# Nanobody mutations at the interface with a Bacteroidales nucleotidyltransferase domain

The target was a polymerase beta nucleotidyltransferase domain-containing protein from Bacteroidales.

Target sequence, possibly a single domain of the protein: MYGLSDTVITDICSVFRSFPNIDKVLIFGSRAKGTYSEGSDIDLAAVGENITFNQLMDINIQIEDLGLLYKVDVVDYNKNVGTPIGEHIDRVGLLFYEKQ

Starting nanobody, numbered sequentially along the chain: QVQLVESGGGSVQAGGSLRLSCAASGKTSNIRARGWFRQAPGKEREGVAALLTRSGSTYYADSVKGRFTVSLDNAKNTVYLQMNSLKPEDTALYYCAAVGKKGRITDDGELWDYWGQGTQVTVSA

Backbone model:
């Protein structure tokens, strides 16, 4: 899905499960639009309350520790509302992870 | 162990610029992120900017976006904070920090393992 294996998706989602204030994560960019190439980045927007500077750093470090062959960027959705990136996410964003 | 030493602090008028430097020494090969924090009198310490070592990705507090730039010179093992368009509200003690192998936010732990002594930045109106 999104040009990614189930293992890649599962591994990334396991990082988000350790942050109970994250309600969901949206994928955006080329993988959400279906215009991606094999090496395209994974662009993610975390949706949650009071995502701190340290939490965002920890998420991104933990994802890098997975050793994936992709560059993964996780941004705070609420800090991008009303910006060009936020409008893009609103238009094309697809559910990647949802807290159970 | 890793030692962090900040420099470049000082006094400047509003609208001015300063560049802070943080030289790292010791077992630096395992540093996964470097960042800048600040603390003004009577306020909690807050994150300002950070950089992931492997990807080069950068992160900024909303209050400094567009004005501050974090960068890394791997050869000098030095992270920089370029501060432009400074405001009196930027007055604070600025700390360099780094994430090592064990610097995760876990149950009760802190992400940032190593801290410098701080360098004062004062911005006058």
């Amino acid at each position: 899905m999104y040009g990614l294996s189930d293992t890649v998706i599962t591994d990334i989602c396991s990082v988000f499960r350790s942050f109970p204030n994250i309600d969901k994560v949206l994928i955006f960019g080329s993988r959400a639009k279906g215009t991606y190439s094999e090496g395209s980045d994974i662009d993610l927007a975390a949706v949650g309350e009071n995502i701190t500077f340290n939490q965002l750093m920890d998420i991104n470090i933990q994802i890098e520790d997975l050793g994936l062959l992709y560059k993964v960027d996780v941004v705070d959705y609420n800090k991008n509302v009303g910006t060009p990136i936020g409008e893009h996410i609103d238009r094309v964003g697809l559910l990647f992870y949802e807290k159970q | 162990q890793v030692q962090l030493v900040e420099s470049g602090g000082g006094s400047v008028q509003a609208g001015g610029s300063l560049r802070l430097s943080c030289a790292a020494s010791g077992k630096t090969s395992n540093i996964r992120a470097r960042g800048w924090f600040r603390q003004a009198p009577g306020k909690e310490r807050e994150g300002v900017a950070a950089l992931l070592t492997r990807s080069g990705s950068t992160y900024y507090a909303d209050s400094v976006k567009g004005r501050f730039t974090v960068s890394l010179d791997n050869a000098k093992n030095t992270v920089y904070l370029q501060m432009n368009s400074l405001k009196p509200e930027d007055t604070a003690l600025y700390y360099c920090a780094a994430v090592g192998k064990k610097g995760r936010i876990t149950d009760d732990g802190e992400l940032w393992d190593y801290w410098g002594q701080g360098t004062q930045v004062t911005v006058s109106a």

All structures and binding effects described here were predicted by computation, and none was measured in the laboratory.

## CDR2 and CDR3 against the target's helical face

In the first trial, A50W was predicted to give the target an essentially unchanged partner. Ala50, in the binder's CDR2, had rested against the target's Phe53 and Met57. Tryptophan kept these contacts, reached Leu56 and Asn60, and hydrogen-bonded to the backbone of Phe53. However, the binder's Leu52 and Tyr59 lost their packing on Met57, and Tyr59 its hydrogen bond to Asn60, so the large ring may have displaced about as much as it added. The starting design remained the reference, the best design so far.

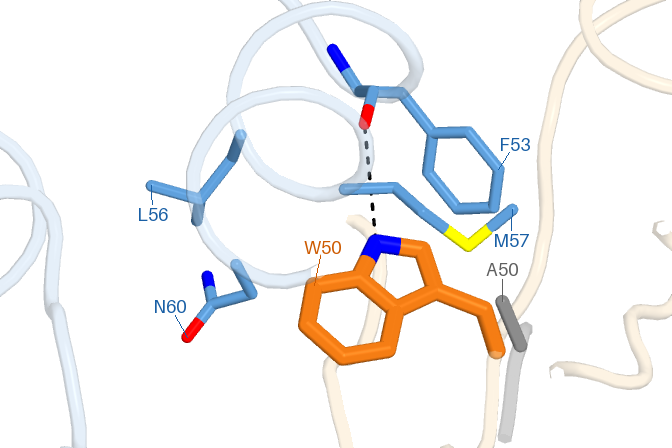
A50W beside the target's Phe53, Leu56, Met57 and Asn60, with the old side chain in gray, the new one in orange and target residues in blue. Only one of the repeated predictions is pictured each time, with dashes for its possible hydrogen bonds; some don't hold up in repeat predictions, and the text doesn't count them.

When L111N was compared with the reference, the predicted advantage in binding went to the reference. Leu111, in CDR3, had packed against the target's Met57 and Asp58, whereas the polar asparagine found no lasting contact. The binder's Thr106 and Asp107 picked up hydrogen bonds, but its Trp112 lost the bond to the target's Asn54, and its Phe37 left the target's Phe53. This suggested that the leucine's nonpolar packing also steadied other parts of the interface.

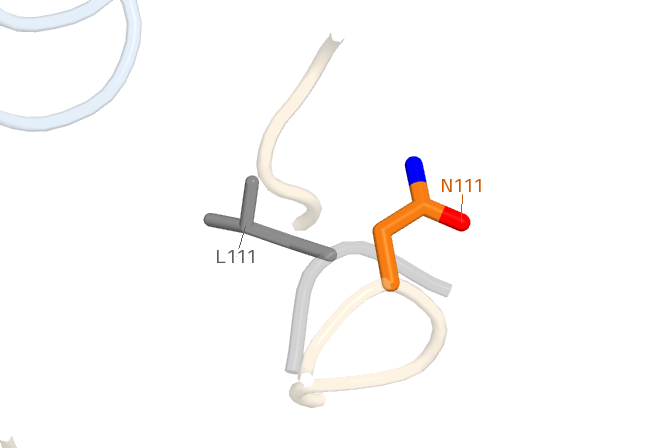
L111N, with the old binder laid onto the new pose and no target residue close enough to be drawn.

R54K+I105L+L111A appeared in the models to impair binding. In CDR2, Lys54 settled against the target's Glu64, which the arginine had only grazed. In CDR3, Leu105 still touched the target's Asp58 but lacked the isoleucine's backbone hydrogen bond to it and its packing on Asn54, while Ala111 made no stable contact. The shortened side chain at 111 was a plausible cause, although the three mutations could not be separated.

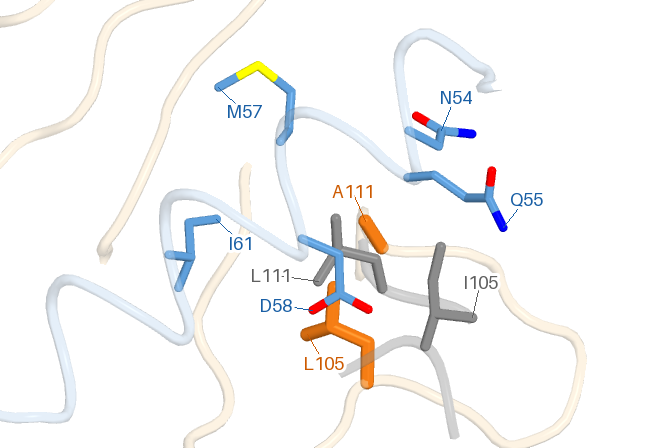
I105L and L111A with the target's Asn54, Met57, Asp58 and Ile61.

The S55Y+S57Q+L111V variant was expected to leave the binder about as able to bind as before, and it was not adopted. In CDR2, Tyr55 exchanged the serine's hydrogen bond to the target's Glu64 for packing on Lys71. Gln57 also lay against Lys71 and bonded to the backbone of the target's Val72. The shorter Val111 retained Asp58 but no longer reached Met57. Either the CDR2 gains offset the losses, or each mutation mattered little.

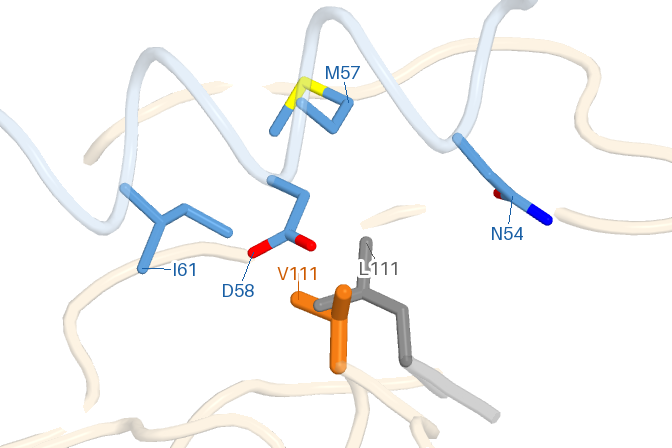
L111V with the target's Asn54, Met57, Asp58 and Ile61.

With L111W engineered into the binder, the target was predicted to find it a looser partner. Tryptophan packed on the target's Asp58 but, despite its size, gave up the leucine's contact with Met57. Valine had lost the same contact in a variant that tied, so that loss may not have been the whole explanation. A broad, rigid ring may simply have fitted this site poorly.

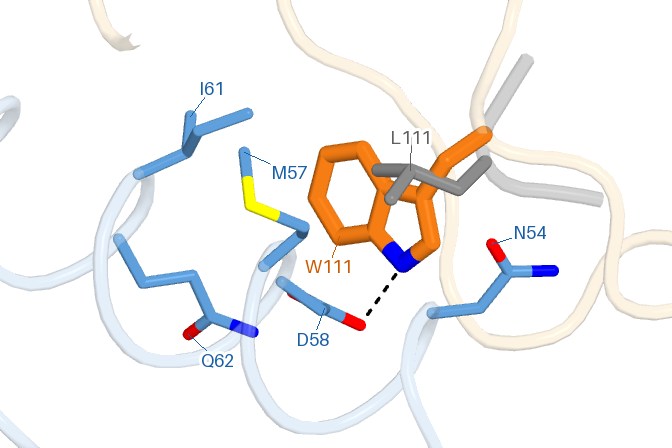
L111W with the target's Met57, Asp58, Ile61 and Gln62.

Between A50I+Y59W+R104Y and the reference, computed binding favored the reference. Ile50 kept the target's Met57 but lost Phe53. Tyr59, in CDR2, had covered the target's Leu56, Met57 and Asn60 and hydrogen-bonded to Asn60, whereas tryptophan merely packed on Asn60. In CDR3, Tyr104 lost the arginine's contact with the target's Gln62. The binder's Leu52 and Trp112 also came away from Met57. The added bulk had apparently thinned the hydrophobic interface, though no single mutation could be blamed.

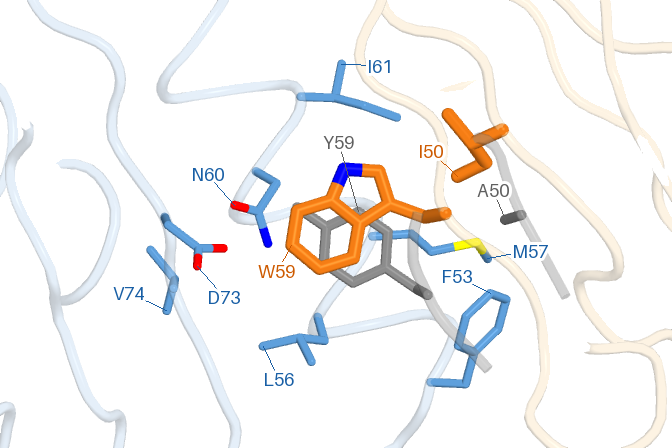
Y59W and A50I with the target's Phe53, Leu56, Met57 and Asn60.

## Around Glu64 and the adjoining helical surface

S55D appeared to have no real effect on modelled binding. It replaced a CDR2 hydrogen bond to the target's Glu64 with a negative charge close to that same acidic residue. Such a pairing is normally repulsive, but the binder's Arg32 formed a new salt bridge with Glu64, which may have compensated. Ser55 was retained.

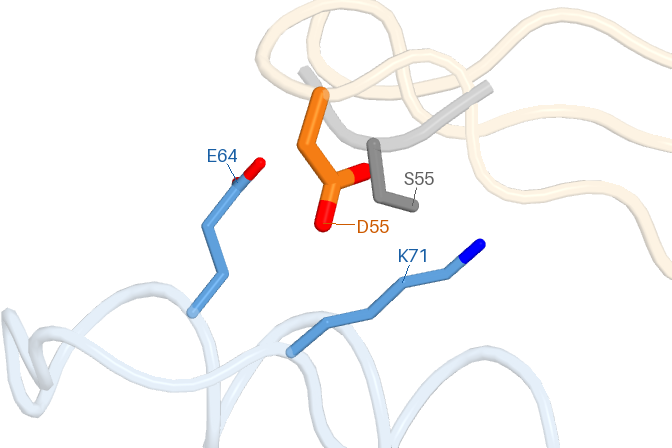
S55D with the target's Glu64 and Lys71.

The L111I variant was predicted to be about as able to bind the target as the reference. Isoleucine has the size and hydrophobicity of leucine, and it reproduced the packing on the target's Met57 and Asp58. The site therefore seemed to tolerate a shift in the branch point, and leucine stayed in place.

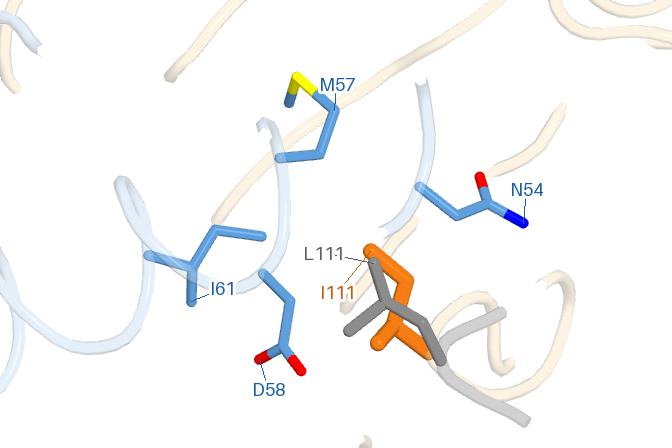
L111I with the target's Asn54, Met57, Asp58 and Ile61.

Introducing R54E was likewise expected to leave the target with an unchanged partner. The binder's Arg54 had only brushed the target's Glu64, Gly67 and Leu68. Glutamate brought a like charge near Glu64, while the binder's Arg104 gained a hydrogen bond to the target's Gln62. Tolerance of a full charge reversal suggested a peripheral position, where water could screen the repulsion. The mutation was not kept.

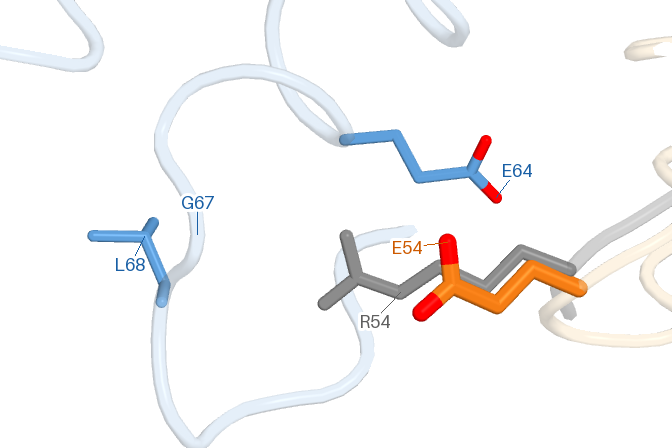
R54E with the target's Glu64, Gly67 and Leu68.

For L111M against the reference, the predicted binding advantage lay with the reference. Methionine touched the target's Ile61 in place of Met57 and Asp58, and the binder's Arg104 lost its contact with Gln62. Hydrophobicity alone was apparently insufficient, since the flexible, unbranched chain did not sit where leucine and isoleucine had.

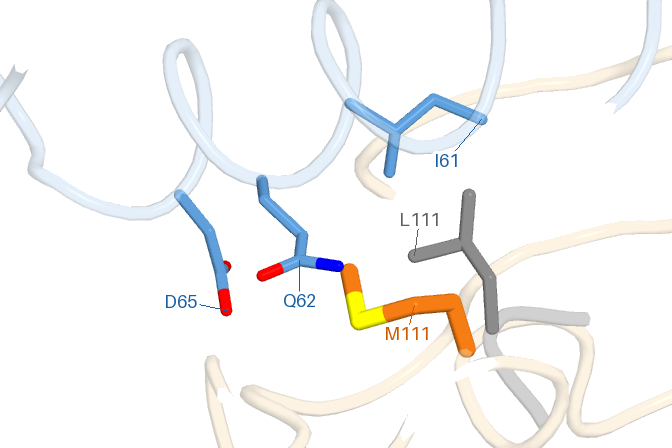
L111M with the target's Ile61, Gln62 and Asp65, the old binder being laid onto the new pose.

R32Y+L52I+S57R appeared, by computation, to weaken binding. In CDR1, Tyr32 traded the arginine's salt bridge with the target's Asp65 for packing on Ile61. In CDR2, Ile52 kept the target's Ile61 and Glu64 but lost Met57 and Asn60. Arg57 formed salt bridges with the target's Glu64 and Asp73 and bonded to the Val72 backbone, yet the binder shifted, and its Phe37 and Ala50 left Phe53. The new ion pairs seemed unable to repay the disturbed packing and the lost bridge.

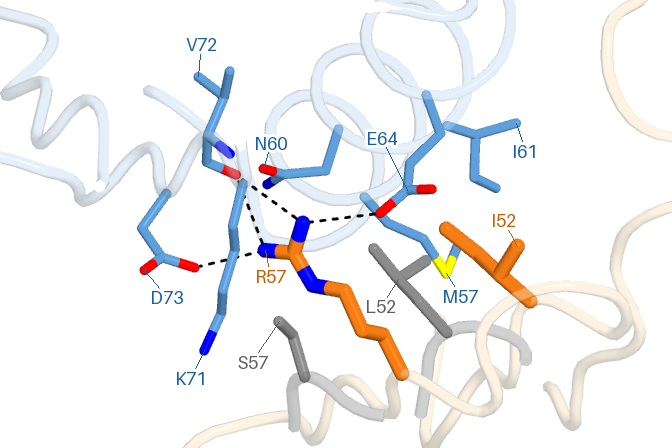
L52I and S57R with the target's Met57, Asn60, Ile61, Glu64, Lys71, Val72 and Asp73.

The S57N+I105N+G109D variant was predicted to leave the binder better able to bind, and it became the reference. The contacts explained little of this. Asn57, like the serine before it, only skimmed the target around Lys71 and Asp73. In CDR3, Asn105 gave up the isoleucine's contacts with the target's Asn54 and Asp58, and position 109 still made no stable contact. The backbone of the binder's Gly103 gained a hydrogen bond to the target's Asp65 while Arg104 left Gln62, perhaps reflecting a resettled loop. Credit could not be assigned to any one mutation.

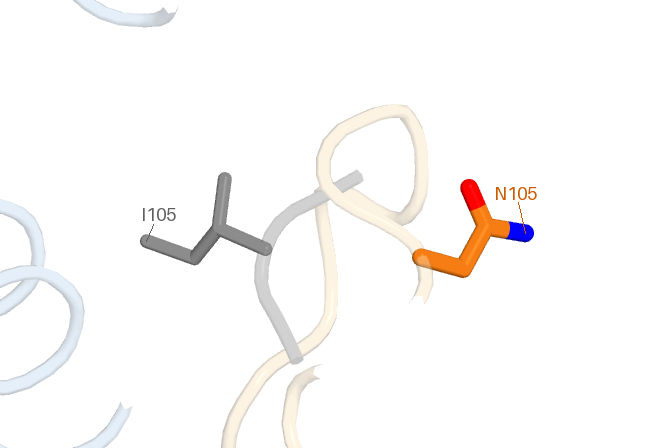
I105N, with the old binder laid onto the new pose and no target residue near enough to be drawn.

## The surface around Met57 and Ile61

Once L52R was built into this reference, the target was predicted to find the binder a looser partner. Arginine preserved the leucine's packing on the target's Met57, Asn60 and Ile61, and added a salt bridge with Glu64 and a hydrogen bond to the Asn60 backbone. Elsewhere, the binder's Tyr59 lost a hydrogen bond to the target's Asp73, and Gly103 its bond to Asp65. Those losses, or the cost of burying a charge beside nonpolar residues, may have outweighed the additions.

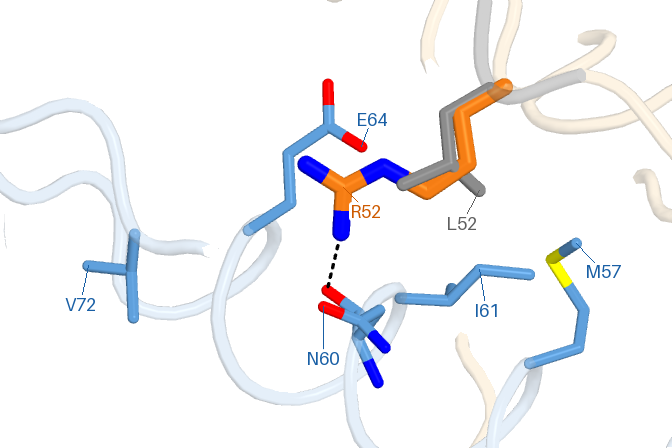
L52R with the target's Met57, Asn60, Ile61 and Glu64.

Set against W112S, the reference held a large advantage in predicted binding. Trp112, in CDR3, had both hydrogen-bonded to the target's Asn54 and packed on Met57, and the small serine did neither. The neighboring Leu111 also lost Met57, and Gly103 lost its bond to the target's Asp65. The indole ring, a hydrogen-bond donor with a broad nonpolar face, thus seemed to anchor the loop.

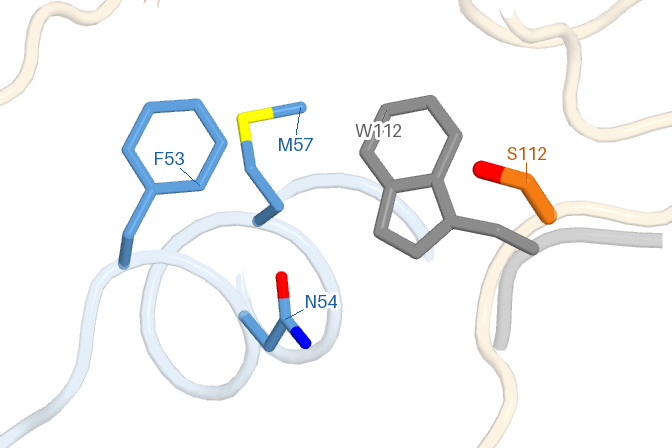
W112S with the target's Phe53, Asn54 and Met57.

Y59V appeared to improve modelled binding and was carried forward in the new reference. Tyr59 had lain against the target's Met57 and Asn60, hydrogen-bonding to Asn60 and Asp73. Valine abandoned those bonds and packed on the hydrophobic group of Phe53, Leu56 and Met57. The binder's Asn57 then bonded to the target's Asn60 and the backbone of Val72. The compact side chain probably suited the nonpolar patch while leaving its neighbor room to take over the polar role.

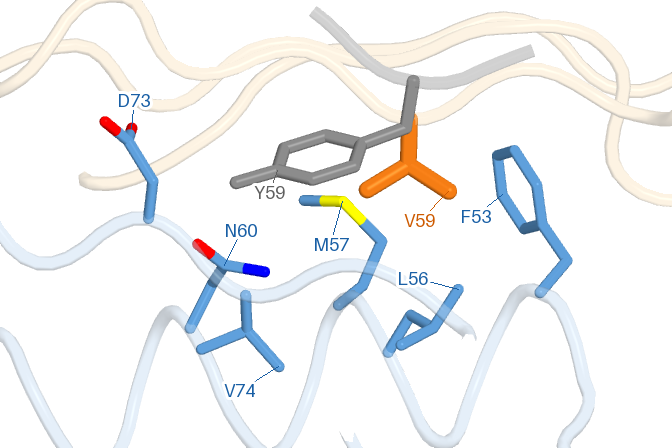
Y59V with the target's Phe53, Leu56, Met57, Asn60 and Asp73.

The L52P+V59F+L111N variant was expected to leave the binder far less able to bind. Of the target residues that Leu52 had covered, proline retained only Met57, and Asn111 scarcely reached Asp58. Phe59 kept the valine's contacts and added Asn60, but the binder's Phe37 lost the target's Phe53. L111N alone had already been unfavorable in the starting design, and proline's constraint on the CDR2 backbone may have compounded the damage. The effect of Phe59 could not be isolated.

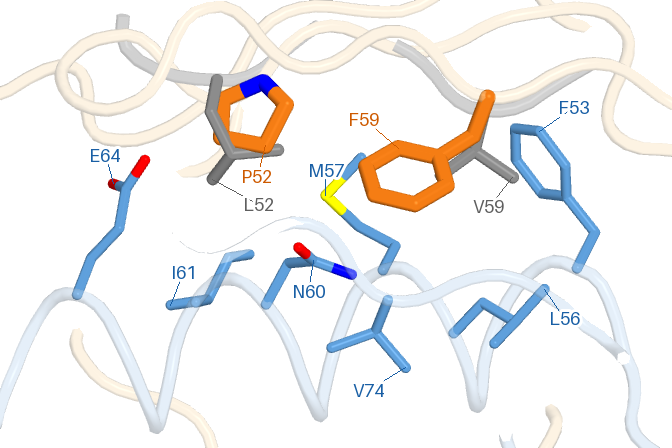
V59F and L52P with the target's Phe53, Leu56, Met57, Asn60, Ile61 and Glu64.

Engineering A33N into the binder was predicted to give the target a much looser partner. Ala33, in CDR1, had sat just within reach of the target's Met57 and Ile61. Asparagine pressed against Ile61, and the binder's Asn57 lost its hydrogen bond to Asn60, although Arg104 gained a salt bridge with the target's Asp58. These contacts hardly accounted for so large a loss. One possibility was that the larger, polar amide was confined against a hydrophobic surface without hydrogen-bonding partners.

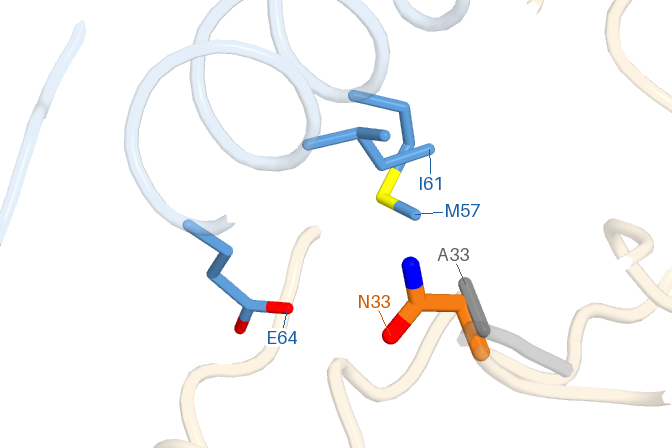
A33N with the target's Met57, Ile61 and Glu64.

In the comparison of V99I with the reference, the predicted binding advantage went to the variant, which was adopted. Val99, in CDR3, had by then only a marginal contact with the target's Ile61, and isoleucine's extra carbon restored the packing. The binder's Arg32 gained a hydrogen bond to the Ile61 backbone and a salt bridge with Glu64, while Leu52 and Ser55 let go of Glu64. A small nonpolar extension had apparently closed a gap.

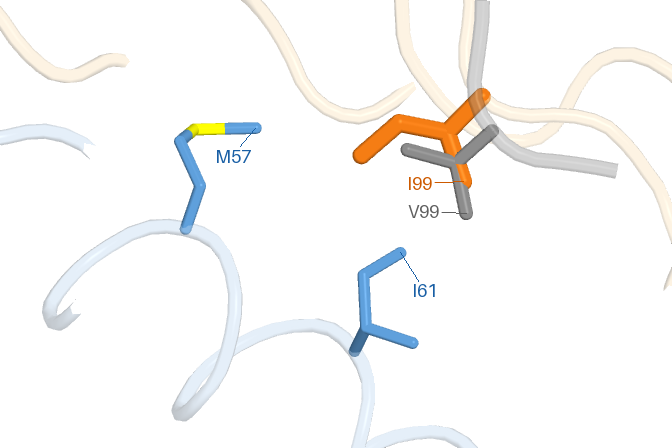
V99I with the target's Met57 and Ile61.

## What the target favored

The best design carried S57N+Y59V+V99I+I105N+G109D. It was predicted to bind far better than the starting nanobody, and its interface was modelled with confidence.

Final nanobody sequence: QVQLVESGGGSVQAGGSLRLSCAASGKTSNIRARGWFRQAPGKEREGVAALLTRSGNTVYADSVKGRFTVSLDNAKNTVYLQMNSLKPEDTALYYCAAIGKKGRNTDDDELWDYWGQGTQVTVSA

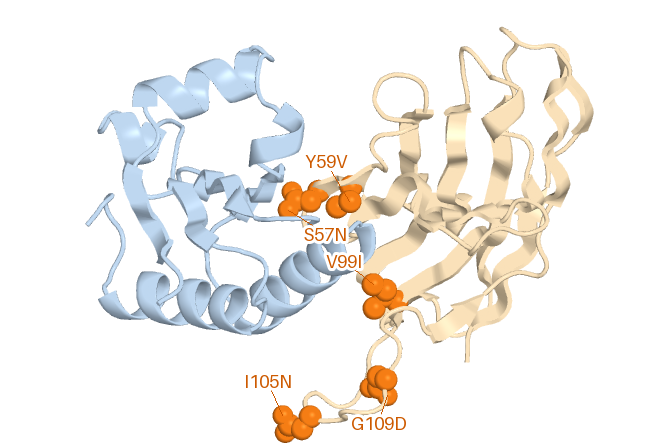
The final complex, with the target in pale blue, the binder in pale orange and the side chains that differ from the start as orange spheres.

The predictions favored close nonpolar coverage of the target's Phe53, Leu56, Met57 and Ile61. The binder supplied it through the framework residue Phe37, Ala50, Leu52, a compact valine at 59 and an isoleucine at 99. In CDR3, the models also favored tryptophan at 112, against the target's Asn54 and Met57, and a branched aliphatic residue at 111, either leucine or isoleucine.

Polar contacts bordered this core. The binder's Arg32 paired with the target's Glu64 and Asp65, its Asn57 bonded to Asn60 and the Val72 backbone, and its framework Asp62 paired with Lys79. Binder positions 54 and 55 were permissive, each accepting even an acidic side chain.

The predictions argued against replacing the binder's Ala33 with a larger polar residue, placing arginine at 52, shrinking Trp112, or putting asparagine, methionine or tryptophan at 111. New salt bridges did not rescue variants that disturbed the core, so the models favored securing the hydrophobic fit before adding charged contacts.